# A nanobody against a PqqD family protein

The target is a PqqD family protein from Ignavibacteriales.

Target sequence: MAKKEKPVLNYLELTPVYIVDFIDEGGMVTVLEPKFKKEWLKKLLKPVMKHENLKVRLDEIGSATWRLINGERKVQDIVNELVRIFGEKIDPADLRTTKFLTGLMHHDYITFKELTKERKY

Starting nanobody, numbered sequentially along the chain: QVQLVESGGGSVQAGGSLRLSCAASGSDFILVIVGWFRQAPGKEREGVAALNANSGSTYYANSVKGRFTVSLDNAKNTVYLQMNSLKPEDTALYYCAARVVPERNAPTVKLLDYWGQGTQVTVSA

Predicted structure:
Amino acid sequence: MAKKEKPVLNYLELTPVYIVDFIDEGGMVTVLEPKFKKEWLKKLLKPVMKHENLKVRLDEIGSATWRLINGERKVQDIVNELVRIFGEKIDPADLRTTKFLTGLMHHDYITFKELTKERKY
Amino acid sequence: QVQLVESGGGSVQAGGSLRLSCAASGSDFILVIVGWFRQAPGKEREGVAALNANSGSTYYANSVKGRFTVSLDNAKNTVYLQMNSLKPEDTALYYCAARVVPERNAPTVKLLDYWGQGTQVTVSA
């Protein structure tokens, strides 16, 4: 009798949060990426001006995904909402959403709450 | 609301070592960037070291590279600064600083910066 394999935890169980600023204009999101990350030491003492950031415009689906991030929704909840909004346009929704969020994490635009608790550097 | 409390300062002879700690306390926050700053009498505050809490990337002022190491234990919300090969020029009030986000994001992002009260480091010749 084969043992039933336990589910592997994946991005669907994670809770994303923003870690950069952005502009939301009528539902279209522009992410404000810091131009010079090592300049952070110099800029912490003064407000960061918008002209010191790269503006990264998200498309319609990316903007909708971004706006669903609230620190409470798990990725599965975000996928479900995107399917409700876009239907077949986002198919396969699980894969496209997790790929997009992975890209955001690699750019330091988001993190996941569950991943931050055990980090040591 | 987040509170940062530094400890570990004191007096040491040149060539010595000190380890500063910065405990972040509060509810419902995520560290984004953490760092150490210092201010000597009659001088402007300057950045010493910073660490990206998401990637682990670090930045150091040229004057401390190779001597100071910033680190983070996110489970304890504690930032450290290991200071080796200390020089009299390192004498200053050392501040911990953190940029955070709430665990619950509103539709508008609010990155918040917090500062500790500082801990004195005095390096004698």

All structures and outcomes here are computed rather than measured, with each change judged by how a predictive model rates the interface.

## CDR2 and CDR3

The first candidate combines G56N, R99K and N105V, and is predicted to bind far worse. In the parent sequence, CDR3's N105 lies against target V17, Y18 and N70, hydrogen-bonding to the backbone of the latter two. Branched, nonpolar valine may suit that site poorly, but the model cannot place this binder reliably, so the cause stays open.

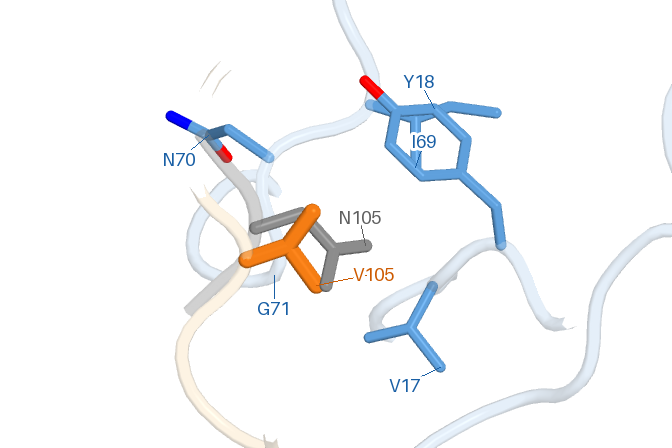
N105V beside target V17, Y18 and N70, with the old side chain gray, the new one orange and target residues blue. Here and below, any dashes link polar atoms that lie close in one sampled model; some don't hold up in repeat predictions, and the text doesn't count them.

With S55F, R99L and R104K, the predicted effect is strongly negative. The binder's R99 originally rests on target W40, and its R104 forms a salt bridge with target E72. Leucine removes a charge and lysine alters the geometry of another, but without a dependable pose neither can be blamed.

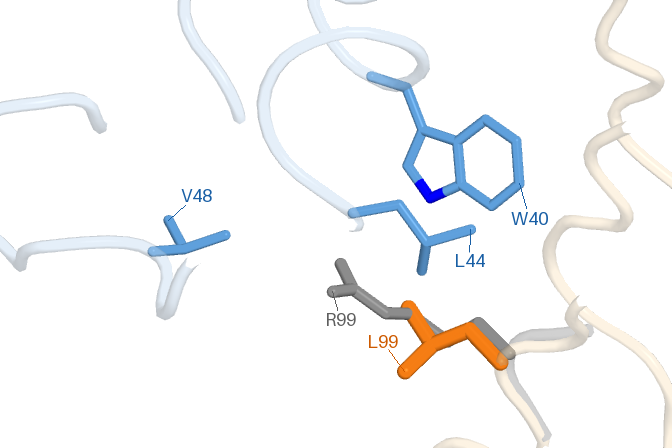
R99L near target W40 and L44, with the variant laid onto the earlier design's pose.

A53L, Y59M and N105Q together are predicted to stabilize the complex, and become part of the parent sequence. In CDR2, leucine adds side-chain contact with target R119 and a backbone hydrogen bond to target Y121. Flexible methionine reaches target W40, where tyrosine only grazed L41, while glutamine preserves the contacts of N105. Fuller nonpolar contact is a plausible reason, though the replacements cannot be separated.

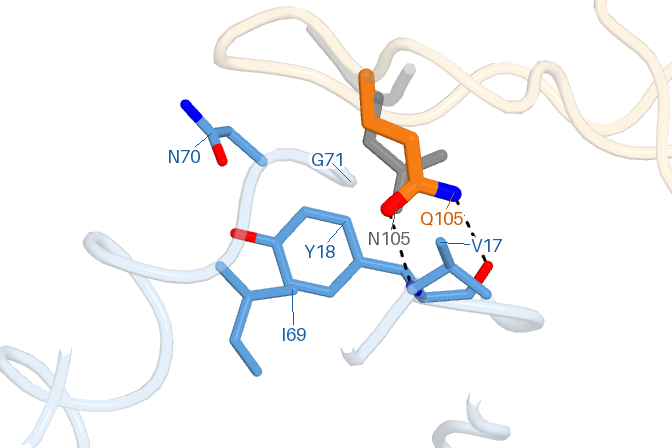
N105Q beside target V17, Y18 and N70.

V101T alone raises predicted affinity and is carried forward. This CDR3 valine leaned on target I19, whereas threonine hydrogen-bonds to the backbone of target Y18. The side chains are nearly the same shape, so the gain probably comes from offering a hydroxyl to exposed backbone.

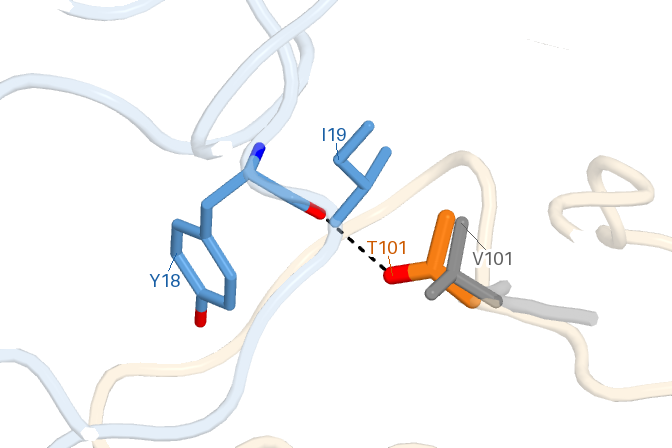
V101T beside target Y18 and I19.

R99K leaves predicted binding essentially unchanged, and the parent sequence stands. Arginine by now only brushes target W40, while lysine settles against target L44. Either long, positive side chain seems acceptable.

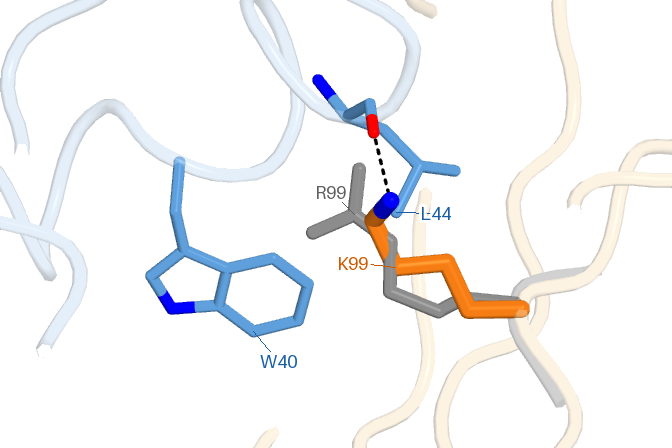
R99K near target W40 and L44.

The reversions L53A, M59Y and Q105N are predicted to weaken binding. Alanine largely loses hold of target R119 and Y121, and tyrosine keeps target L41 but gives up K38. Asparagine makes the same contacts as glutamine, which points tentatively to CDR2 as the source of the difference.

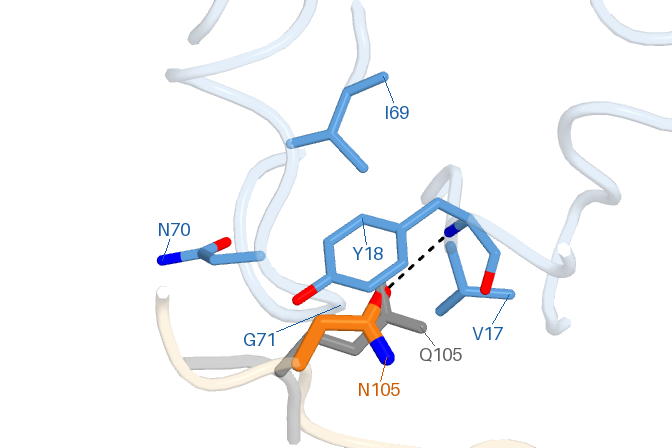
Q105N beside target V17, Y18 and N70.

## Around target Y18 and the C-terminal tail

Predicted affinity is much lower for the candidate carrying L53M, T101V and R104S. Methionine retains target Y121 but loses R119, and valine trades the hydrogen bond to target Y18 for its old contact with I19. The binder's position 104 makes only glancing contact before and after. Undoing the favorable threonine probably explains part of the loss.

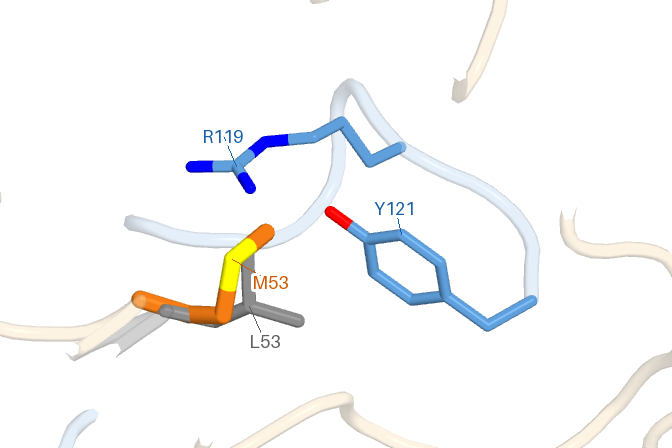
L53M beside target R119 and Y121.

V34M, Q105A and L111T are predicted to destabilize the complex severely. Alanine still touches target Y18, but the contacts with V17 and N70 and the hydrogen bonds at that site disappear. Threonine hydrogen-bonds to target D21 while surrendering leucine's nonpolar contact with I19 and V20, and M34 finds no lasting partner. The smaller CDR3 side chains probably leave this surface underfilled.

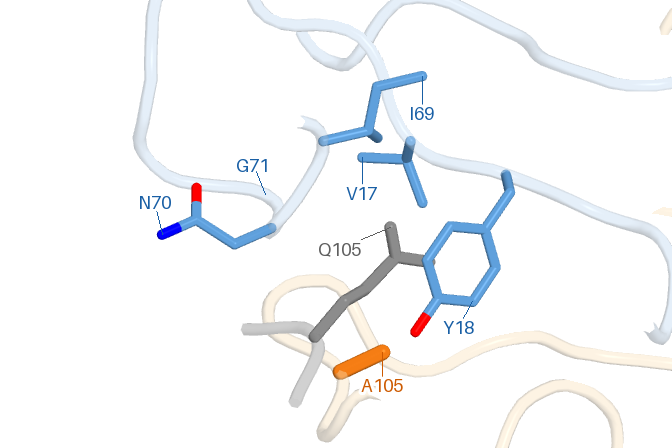
Q105A beside target V17, Y18 and N70.

For V109E, the predicted effect is neutral, and the replacement is not kept. Valine sat against the target's Y18, which glutamate only skims. That side-chain contact appears dispensable.

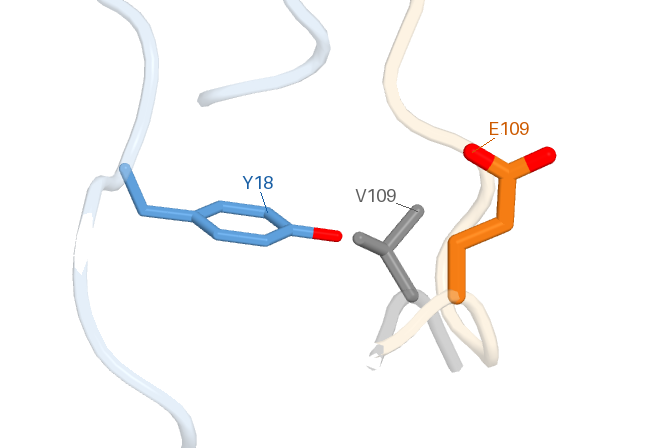
V109E beside target Y18.

The combination of L51W, G56D and E103D is predicted to bind much worse. Tryptophan loses the contact that leucine made with target Y121, perhaps through excess bulk, and D56 only grazes target R119. D103 keeps the backbone hydrogen bond to target K113. Elsewhere, the binder's L31 and N74 lose hydrogen bonds to the target's C-terminal stretch, suggesting that this end of the interface is disturbed.

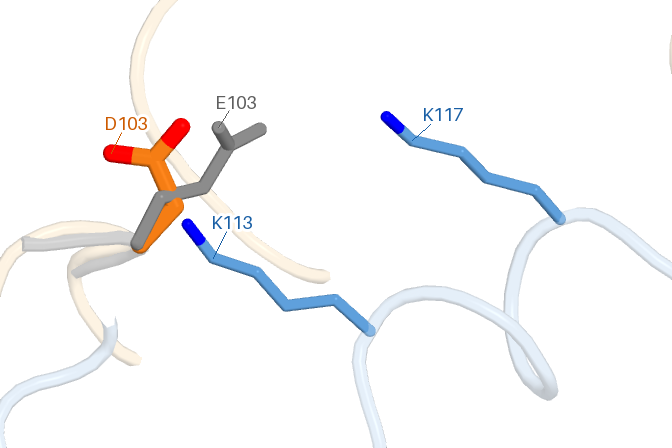
E103D near target K113 and K117.

V32L, A106P and V109A are predicted to strengthen binding, and all join the parent sequence. CDR1's leucine meets target I19, as valine did. Proline, lacking a backbone NH, gives up alanine's hydrogen bond to target Y18, but A109 now makes one through its own backbone. Proline may stiffen the loop while the smaller residue lets it approach, although no replacement is tested alone.

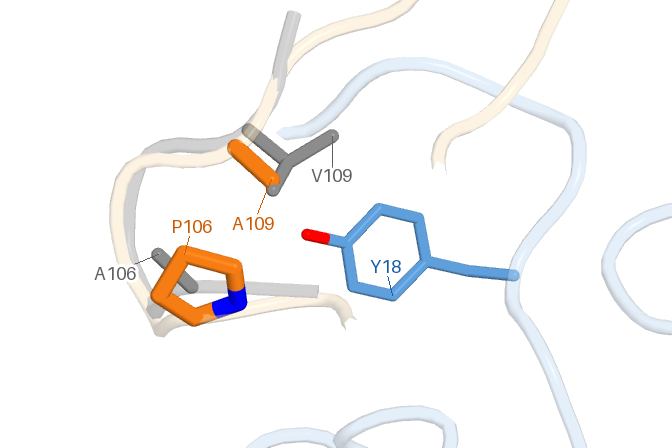
V109A and A106P beside target Y18.

Predicted affinity falls with L31I, L32V and A109V. Isoleucine keeps the backbone hydrogen bond to target R119, and V32 still touches target I19. V109 returns to side-chain contact with target Y18 and loses the backbone hydrogen bond. Since P106 remains, proline may not be enough by itself, though L31I complicates that reading.

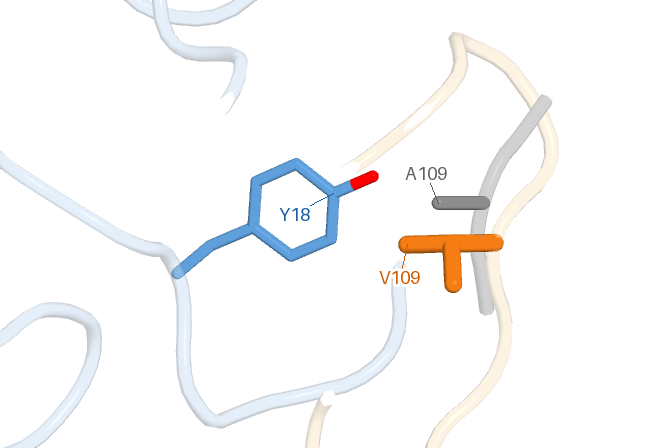
A109V beside target Y18.

## The site at target V17 and N70, and its flanking loops

S55A, Q105Y and D113G have a strongly negative predicted effect. The binder's S55 and D113 had little or no target contact, whereas Q105 fitted among target V17, Y18 and N70. An aromatic ring may be too large there, but the model finds no trustworthy placement to confirm it.

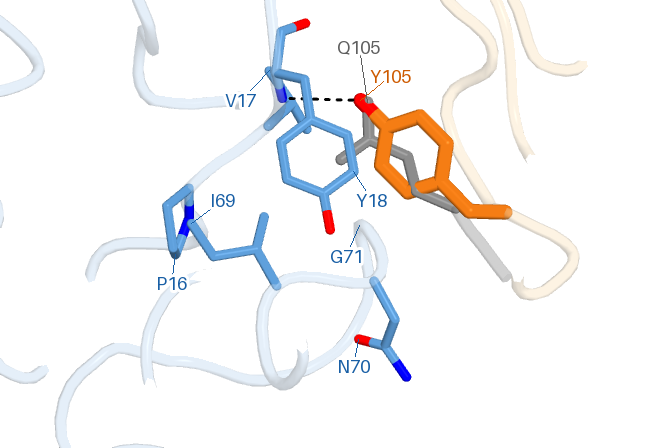
Q105Y beside target V17, Y18 and N70.

Together, L53A, N54G and Q105G are predicted to weaken binding sharply. Glycine at 54 loses asparagine's hydrogen bonds to target D108 and T111 and its contact with I19. A53 lets go of target R119, and G105 leaves its site for a backbone hydrogen bond to target E72. The binder shifts, as might be expected when several anchoring side chains are cut back at once.

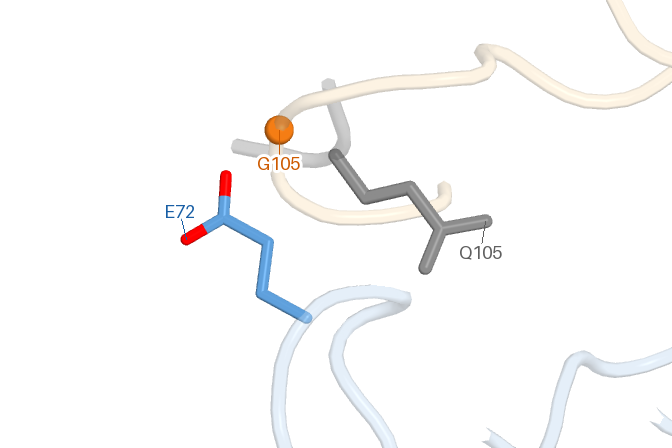
Q105G near target E72, with the old binder laid onto the new pose.

The candidate with L32P, L53V and Q105Y is predicted to bind far worse. It alters the residues that meet target I19, R119 and N70, and no reliable pose emerges. Tyrosine at 105 is again suspect, but proline could also distort CDR1.

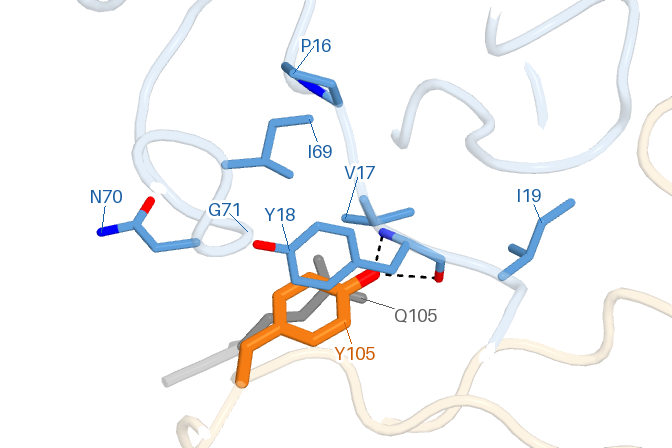
Q105Y near target V17, Y18, I19 and N70.

R99L on its own is predicted to destabilize the complex greatly. Neither residue holds a steady target contact here, so direct contacts do not explain the result. The pose moves, however, and the binder's L31 and L53 lose target R119 while its F37 loses target L45. Because lysine was tolerated, a long, positive side chain may support the loop's shape or the binder's orientation.

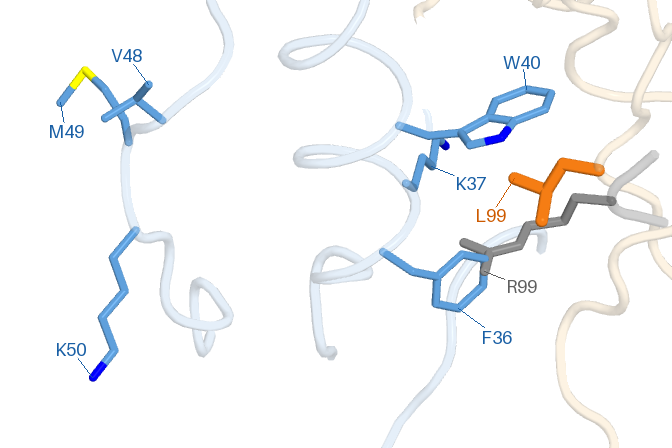
R99L near target K37, W40 and V48.

## What this target wants

The best design carries V32L, A53L, Y59M, V101T, N105Q, A106P and V109A. It is predicted to bind far better than the start, with a confidently modelled interface.

Final sequence: QVQLVESGGGSVQAGGSLRLSCAASGSDFILLIVGWFRQAPGKEREGVAALNLNSGSTMYANSVKGRFTVSLDNAKNTVYLQMNSLKPEDTALYYCAARVTPERQPPTAKLLDYWGQGTQVTVSA

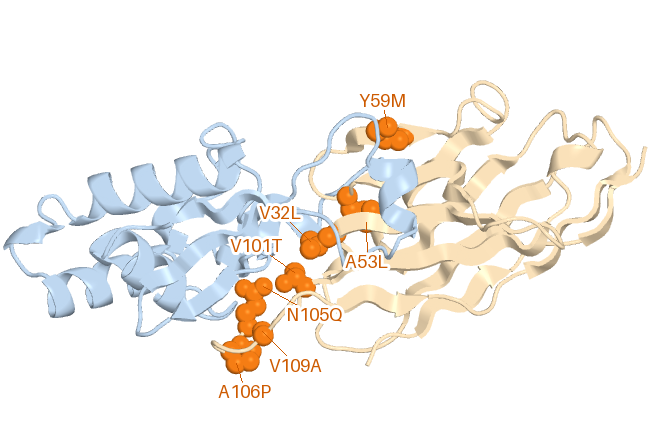
The final complex, with the target pale blue, the binder pale orange and side chains that differ from the start as orange spheres.

Along target V17 to D21, the predictions favor hydrogen bonds to the backbone, surrounded by modest nonpolar side chains. In the binder, that means threonine at 101, the best-isolated gain, and an amide at 105 that also reaches target N70. Leucines at 32 and 111 cover target I19, and alanine at 109 accompanies proline at 106.

At target R119 and Y121, the favored designs use leucines at binder positions 51, 53 and 72, with N54 hydrogen-bonding to nearby target D108 and T111. The hydrophobic patch of target W40, L41, L44 and L45 takes nonpolar partners, including the binder's I33, F37 and M59.

The predictions favor arginine or lysine at binder position 99 and argue against leucine there. With less certainty, since these changes came in groups, they also argue against tryptophan at 51, shrinking 53, 54 or 111, and replacing the amide at 105 with a tiny, branched or aromatic residue.